Nanobody substitutions against a Halobacillus WYL domain-containing protein

The target, a WYL domain-containing protein from Halobacillus or one domain of it: MDGLFARSLDKNEKLVVIYMDSRGEVSQRSIRVMDIRGEDILVHCFAREKVRTLKKDRILSVFPASAVKRRRSAAME

The starting nanobody, numbered sequentially along the chain: QVQLQESGGGLVQAGGSLRLSCAASGRTSGVTVMGWFRQAPGKEREFVAAINIKRGNTYDADSVKGRFAISRDNAKNTVYLQMNSLKPEDTAVYYCAAIPLVEGYPGEDPLAYWGQGTQVTVSS

Predicted structure:
């Protein structure tokens, strides 16, 4: 997981994360990592064009965006 | 703690270009990301572009990709937004932001230092 965040920061690669917010709600987010400081990551969130701070320990899954498109999943959440 | 001075806004015809500047002063050593956001009347403030000023990586919103370019001059503590191929839809107040990443911050909305905003108006 940390290797993908570091690579996104270094090479500007887009990721897809499954994230549980503080209310316990799960969402799928397309992101690019802008900075990493400990357990916090600053990201660009593409769906609503927002900049967010995400907690690494609230990220349930992470994938390269290319791997998601290759699987051709129509219901990625 | 961080002061941001924006410049370069104004009135421009569609298809034209503008370059915005944002100079940072004060306690800038903790700032790693600077960027531009914009707000049109009746809309939420939206992300436009950002740069990691230590690493040089740039980030842009899909709506401006290929038309806007963010850059930095670290000797001057300044970032620039080069805006080309401007459209009436780009009309907004543009805000510079300096975004420190604070470890342990509980919210998803990052703390940011903001400039006062500069108006960009694109006429058809």
């Amino acid at each position: 997981m940390d290797g993908l965040f570091a690579r996104s920061l270094d090479k500007n690669e887009k990721l897809v994360v499954i994230y549980m917010d503080s209310r316990g709600e799960v969402s799928q987010r397309s992101i690019r990592v802008m900075d990493i400081r400990g357990e916090d990551i600053l990201v660009h969130c593409f769906a609503r064009e927002k900049v967010r701070t995400l907690k690494k320990d609230r990220i349930l899954s992470v994938f390269p965006a290319s791997a998601v498109k290759r699987r051709r999943s129509a219901a990625m959440e | 703690q961080v002061q941001l001075q924006e410049s370069g806004g104004g009135l421009v015809q569609a298809g034209g270009s503008l370059r915005l500047s944002c100079a940072a002063s004060g306690r800038t050593s903790g700032v790693t990301v600077m960027g531009w956001f914009r707000q049109a009347p009746g809309k939420e403030r939206e992300f436009v572009a950002a740069i990691n000023i230590k690493r040089g990586n740039t980030y842009d919103a899909d709506s401006v990709k290929g038309r806007f370019a963010i850059s930095r001059d670290n000797a001057k503590n300044t970032v620039y937004l080069q805006m080309n191929s401007l459209k009436p839809e780009d009309t907004a107040v543009y805000y510079c932001a300096a975004i420190p990443l604070v470890e342990g911050y509980p919210g998803e909305d990052p703390l940011a230092y903001w400039g006062q905003g500069t108006q960009v108006t694109v006429s058809s």

All structures and binding effects here are computed, and confirming them would take experiments.

1. The first candidate carries Tyr105Asp in the nanobody's CDR3, where the tyrosine's backbone hydrogen-bonds to target Lys55. Predicted affinity decreases, and the starting design remains the baseline. The candidate has no reliable docked structure. An acid near a lysine looks attractive, but the original bond uses the main chain, and the aromatic ring may help hold the loop in place.

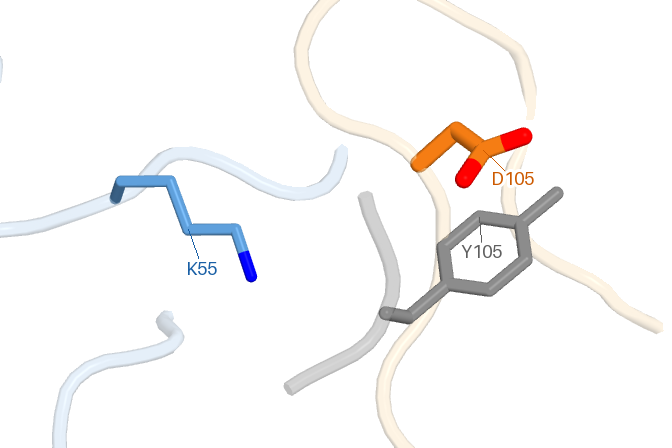
Tyr105Asp overlaid on the baseline pose beside target Lys55, with the old side chain gray, the new one orange and target residues blue. Only one of the repeated predictions is pictured each time, with dashes for its possible hydrogen bonds; only those that persist from model to model count as bonds in the text.

2. Asn57Lys alters a CDR2 residue that hydrogen-bonds to the backbone of Leu9, in a target helix. This candidate is predicted to bind much more weakly and is dropped. Its placement on the target is uncertain. A long, flexible lysine probably cannot reproduce the short reach of the asparagine amide.

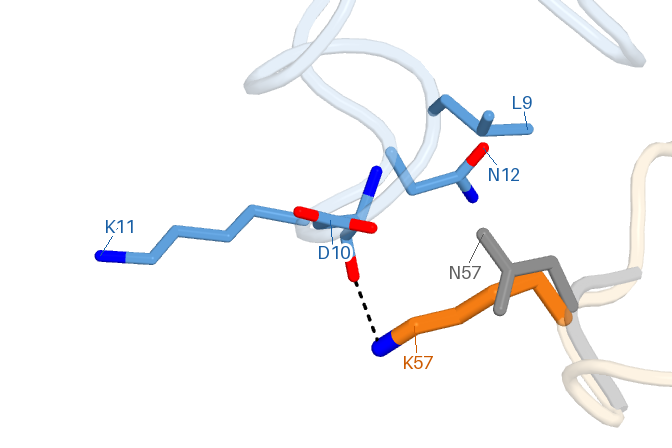
Asn57Lys with target Leu9, Asp10, Lys11 and Asn12.

3. In CDR1, Val33 rests against Met34 and Leu42 on the target's strands. Val33Met is far inferior by the score, so valine stays. No dependable complex emerges. Methionine is also hydrophobic, but its extra length may not fit a space suited to a compact side chain.

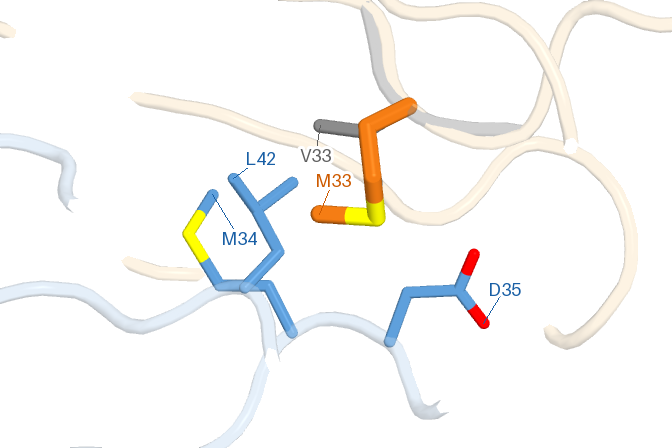
Val33Met overlaid on the baseline pose, with target Met34, Asp35 and Leu42.

4. Ala50Val enlarges a CDR2 residue that only grazes target Met34. The substitution is predicted to impair binding severely and is discarded. The model cannot settle on a bound arrangement. Light contact need not mean spare room, and branching here may crowd the target or neighboring nanobody residues.

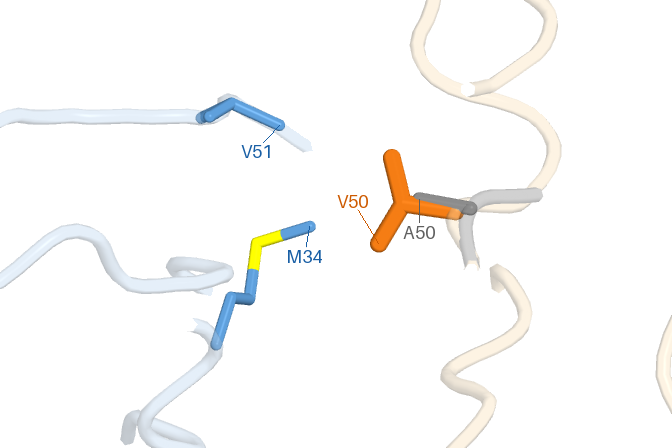
Ala50Val overlaid on the baseline pose, with target Met34 and Val51.

5. Gly104, in CDR3, makes a main-chain hydrogen bond to target Asp40. With Gly104Tyr, predicted affinity decreases sharply, and glycine is kept. The binding mode is unresolved. Glycine may permit a close approach or a backbone turn that a residue with a bulky ring cannot manage.

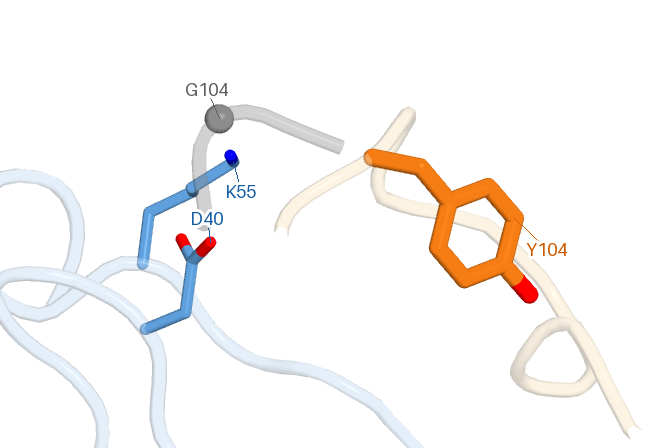
Gly104Tyr overlaid on the baseline pose, with target Asp40 and Lys55.

6. Asn52Asp exchanges an amide for an acid in CDR2, where the asparagine hydrogen-bonds to the backbone of target Met34. It is predicted to diminish binding greatly and is not retained. No trustworthy docking is found. Aspartate has nearly the same shape but lacks a side-chain hydrogen-bond donor, and its charge may be unwelcome near target Asp35.

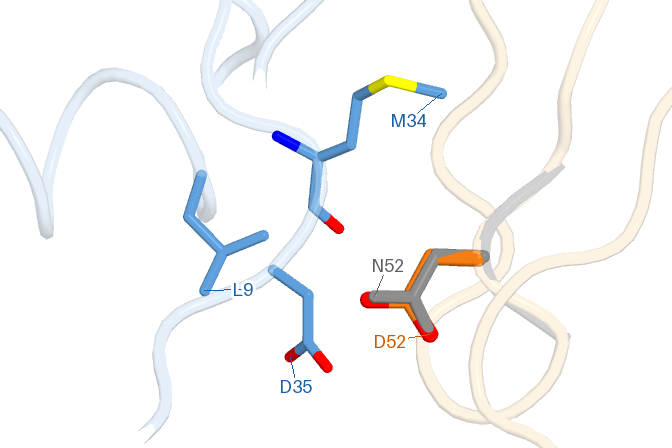
Asn52Asp overlaid on the baseline pose, with target Leu9, Met34 and Asp35.

7. Pro100Ile changes a CDR3 residue that has no persistent contact with the target. The candidate is superior by the score and becomes the baseline. Isoleucine makes no lasting contact either. Elsewhere, nanobody Tyr59 stops packing against target Asn12, and nanobody Lys65 no longer lies near the like-charged target Arg32. Removing proline may let the loop settle more favorably, though the contacts offer no clear explanation.

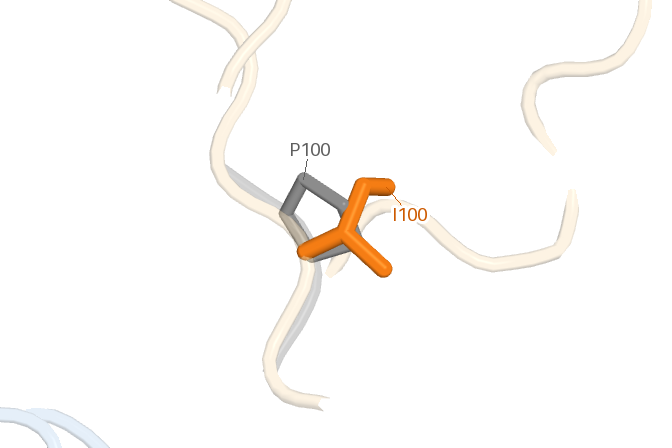
Pro100Ile, with no target residue near enough to draw.

8. The next CDR3 residue, Leu101, nestles among target Asp35, Ile36, Arg37, Asp40 and Leu42, and its backbone hydrogen-bonds to Arg37. Leu101Glu is predicted to bind far more weakly, leaving the baseline unchanged. The complex cannot be modelled with confidence. Although glutamate might pair with the arginine, it probably sacrifices nonpolar packing while bringing negative charge close to the aspartates.

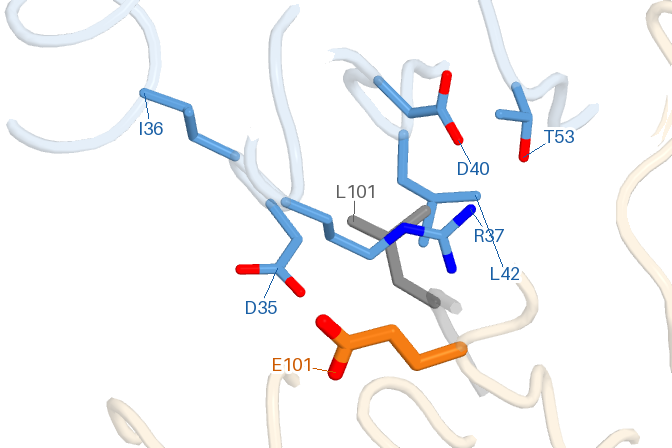
Leu101Glu with target Asp35, Ile36, Arg37, Asp40, Leu42 and Thr53.

9. Thr58Leu lies in CDR2, where the threonine's backbone hydrogen-bonds to Asn12 in a target loop. Predicted affinity increases substantially, and Leu58 joins Ile100 in the baseline. The backbone bond persists, and nanobody Val33 regains the packing on target Met34 seen in the starting design. Leucine adds no contact of its own, so the benefit may be indirect, perhaps through better support for CDR2.

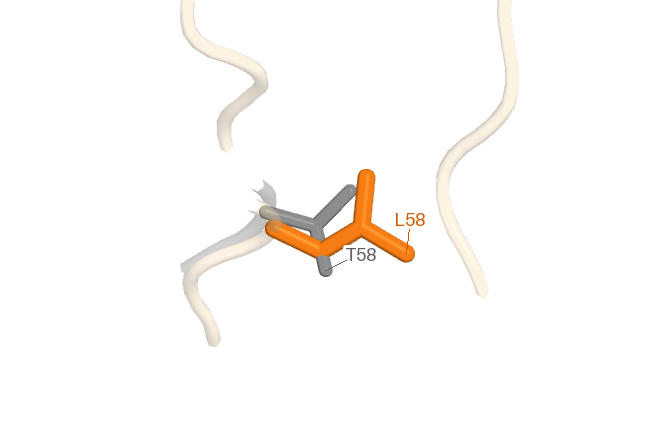
Thr58Leu, with no target residue drawn because none is close enough.

10. Glu108 in CDR3 forms a salt bridge with target Arg29, lies against Arg52 and pairs its backbone with that of Thr53. Glu108Tyr is inferior by the score and is set aside. Tyrosine keeps the backbone pairing, hydrogen-bonds to Arg29 and packs against Arg29, Arg52 and Leu54. The added packing apparently does not repay the loss of a negative charge beside these arginines.

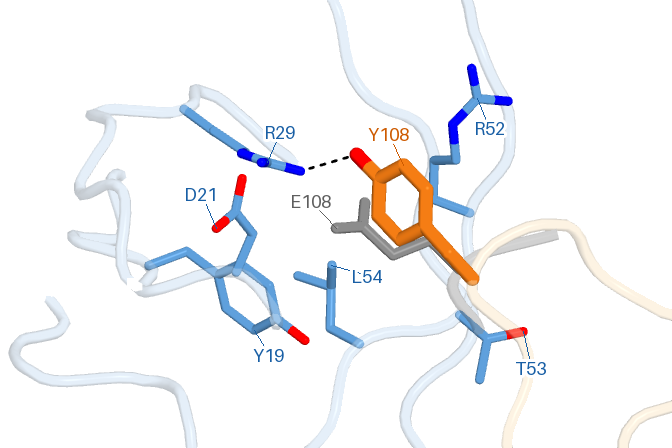
Glu108Tyr with target Tyr19, Asp21, Arg29, Arg52, Thr53 and Leu54.

11. Val33His revisits the CDR1 valine that sits on target Met34 and Leu42. It is predicted to impair binding markedly, and the baseline stands. Histidine keeps those partners, touches Asp35 and hydrogen-bonds to the Met34 backbone. Nanobody Asp62 gains a salt bridge to target Lys14, and nanobody Glu103 packs on Arg37. However, nanobody Thr32 and Tyr59 lose their hydrogen bonds to target Asp35 and Val33 respectively, and nanobody Phe47 stops packing on Glu49. As with methionine, the side chain seems too large, here disturbing the surrounding interface.

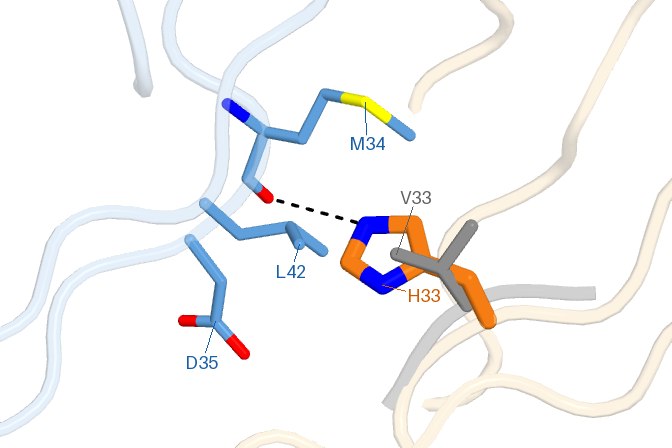
Val33His with target Met34, Asp35 and Leu42.

12. Gly107Pro stiffens CDR3 at a residue that just brushes target Thr53 and Lys55. Predicted affinity decreases steeply, so the substitution is abandoned. Proline brushes only Thr53, and the backbone bond from nanobody Tyr105 to Lys55 disappears. The ring probably restricts a bend needed to position that part of the loop.

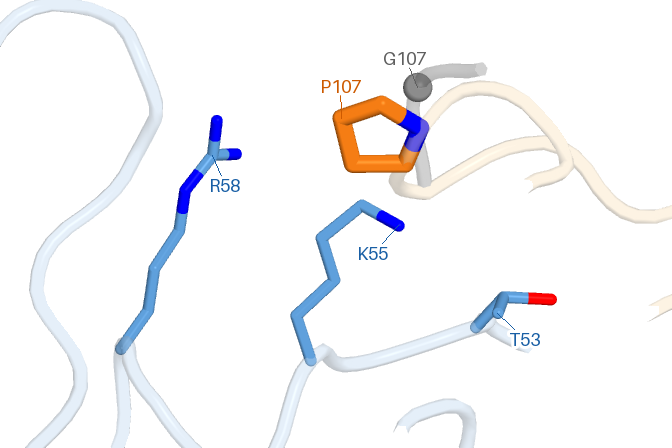
Gly107Pro with target Thr53, Lys55 and Arg58.

13. Leu101Pro replaces the CDR3 leucine packed against target Asp35, Ile36, Arg37, Asp40 and Leu42. The candidate is far inferior by the score and goes no further. It yields no credible bound structure. Proline is nonpolar, but it likely falls short of leucine's reach while also constraining the backbone.

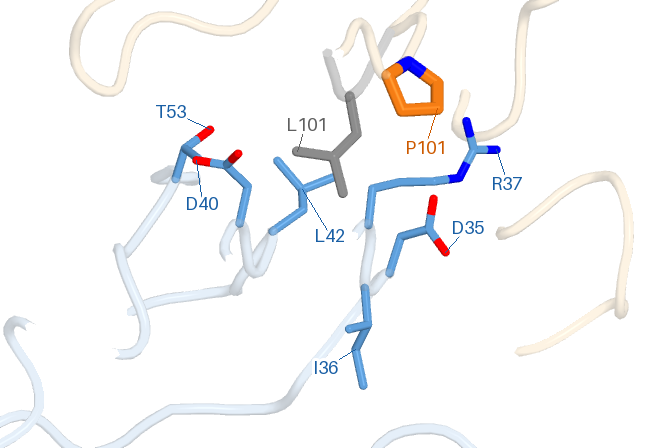
Leu101Pro overlaid on the baseline pose, with target Asp35, Ile36, Arg37, Asp40, Leu42 and Thr53.

14. Leu101Tyr puts an aromatic ring at the same site, where leucine spans the target surface from Asp35 to Leu42. It is predicted to diminish binding strongly, and leucine stays. Of the former packing partners, tyrosine retains only Arg37 and Asp40. Nanobody Thr32 gains a hydrogen bond to Arg37, but nanobody Val33 loses its packing on Met34 and Gly104 its bond to Asp40. Together, the substitutions at 101 suggest that the site selects for leucine's shape as well as its nonpolar character.

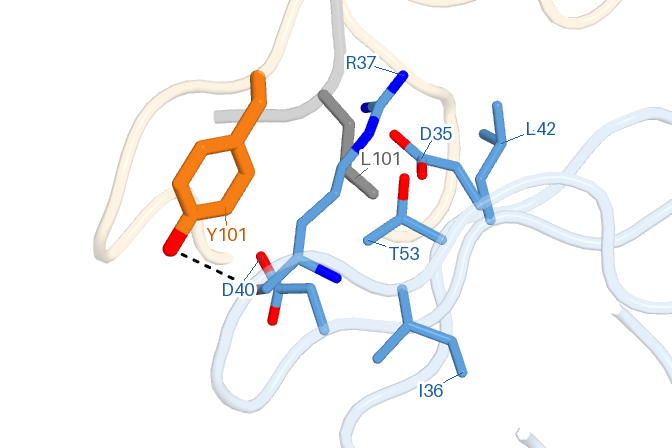
Leu101Tyr with target Asp35, Ile36, Arg37, Asp40, Leu42 and Thr53.

15. Gly104Pro alters the CDR3 glycine whose backbone bonds to target Asp40. This candidate is predicted to bind much more weakly and is not adopted. Proline has no stable target contact, although nanobody Tyr105 now leans on target Thr53. Proline lacks the amide hydrogen needed to donate to aspartate. Since tyrosine, which has that hydrogen, also fares poorly, glycine's size or flexibility probably matters too.

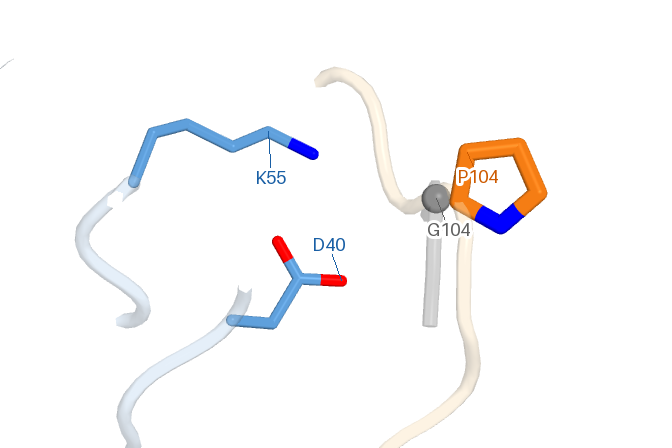
Gly104Pro with target Asp40 and Lys55.

16. Ala50Tyr introduces a large side chain where the CDR2 alanine lightly touches target Met34. Predicted affinity decreases greatly, and alanine is retained. The candidate's orientation on the target remains uncertain. As with valine, the likeliest explanation is a lack of room.

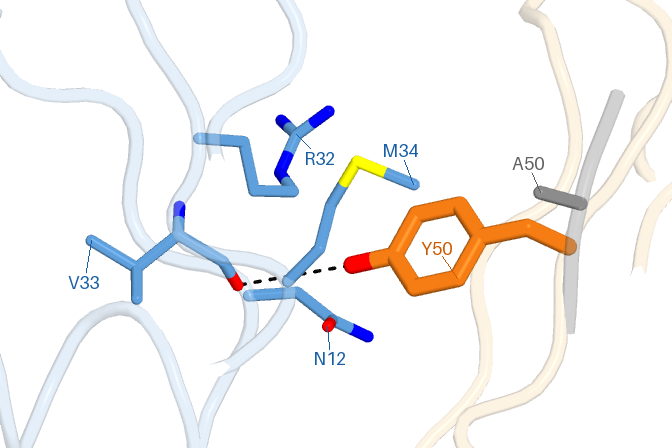
Ala50Tyr with target Asn12, Arg32, Val33 and Met34.

17. Thr32Ser removes a methyl group from a CDR1 residue that both hydrogen-bonds to target Asp35 and packs against it. The substitution is predicted to improve binding and enters the baseline alongside Leu58 and Ile100. Serine keeps the hydrogen bond and gives up the packing. The hydroxyl appears to be the useful group, and it may approach the carboxylate more easily without the methyl.

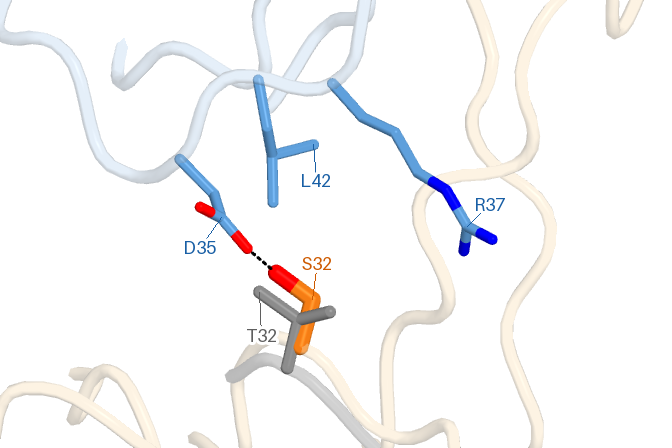
Thr32Ser with target Asp35, Arg37 and Leu42.

18. Tyr59 in CDR2 lies across target Arg32, Val33 and Met34 and hydrogen-bonds to the backbone of that Val33. Tyr59Val is far inferior by the score, so the baseline holds. Valine packs on Arg32 and His44 and cannot make the side-chain hydrogen bond. Nanobody Asn57 also loses a bond to target Asn12, while nanobody Ala61 and Asp62 lose their packing and backbone bond, respectively, to Glu49. The tyrosine seems to brace this whole region.

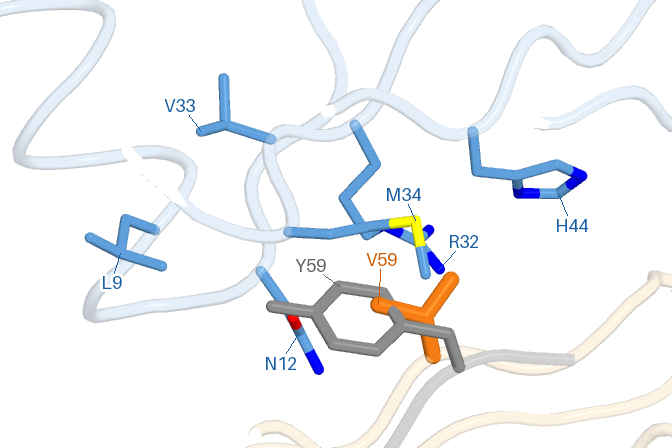
Tyr59Val with target Leu9, Asn12, Arg32, Val33, Met34 and His44.

19. Tyr59Arg places a long, basic side chain where the same tyrosine covers the target strand from Arg32 to Met34 and bonds to its backbone. It is predicted to impair binding heavily and is not carried forward. No convincing complex is obtained. Like valine, arginine lacks the aromatic ring and hydroxyl, and it may additionally be repelled by target Arg32.

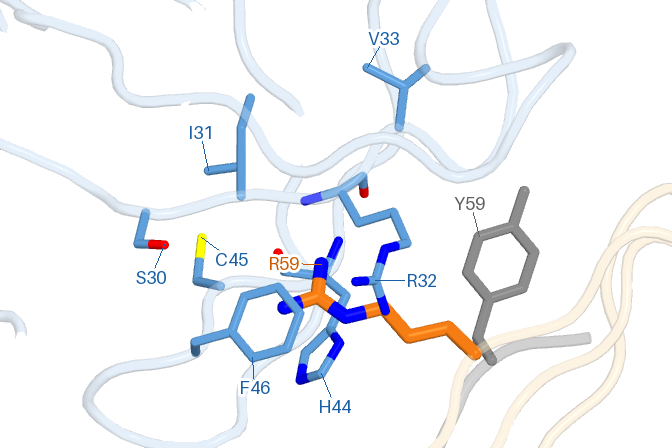
Tyr59Arg overlaid on the baseline pose, with target Ser30, Ile31, Arg32, Val33, His44, Cys45 and Phe46.

The best design overall is Thr32Ser/Thr58Leu/Pro100Ile. It is predicted to bind far more tightly than the starting nanobody, and its interface is modelled with confidence.

Its sequence: QVQLQESGGGLVQAGGSLRLSCAASGRTSGVSVMGWFRQAPGKEREFVAAINIKRGNLYDADSVKGRFAISRDNAKNTVYLQMNSLKPEDTAVYYCAAIILVEGYPGEDPLAYWGQGTQVTVSS

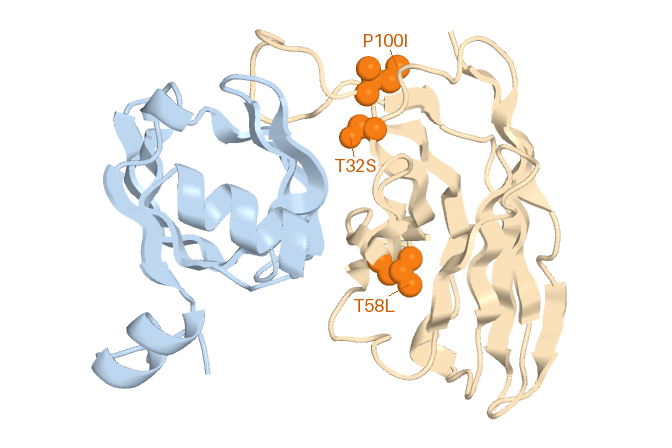
The final complex, with the target pale blue, the nanobody pale orange and the side chains that differ from the start as orange spheres.

Against this target, the predictions favor closely fitted nonpolar side chains over the strands bearing Met34, Leu42 and Val51. The nanobody supplies a compact valine at 33, leucine at 101 and a tyrosine at 59 that both packs and bonds to the target backbone. Its Phe37, Phe47, Ile99 and Pro110 also cover this surface, although they were not varied.

Around that core, the predictions favor neutral amides at nanobody positions 52 and 57 for bonding to the target backbone, a small hydroxyl at 32 for target Asp35, and glutamate at 108 for target Arg29. Untested salt bridges also join nanobody Glu44, Arg55 and Asp109 to target Lys50, Asp10 and Arg52, respectively. Position 50 does best as alanine, and CDR3 does best with its glycines at 104 and 107 and tyrosine at 105. The leucine at 58 and isoleucine at 100 appear to help indirectly.

The predictions argue against extra bulk at 33, 50, 101 and 104, proline at 101, 104 and 107, and the charges tried at 52, 57, 59, 101 and 105. They favor preserving the existing fit and hydrogen bonds while adjusting the residues next to them.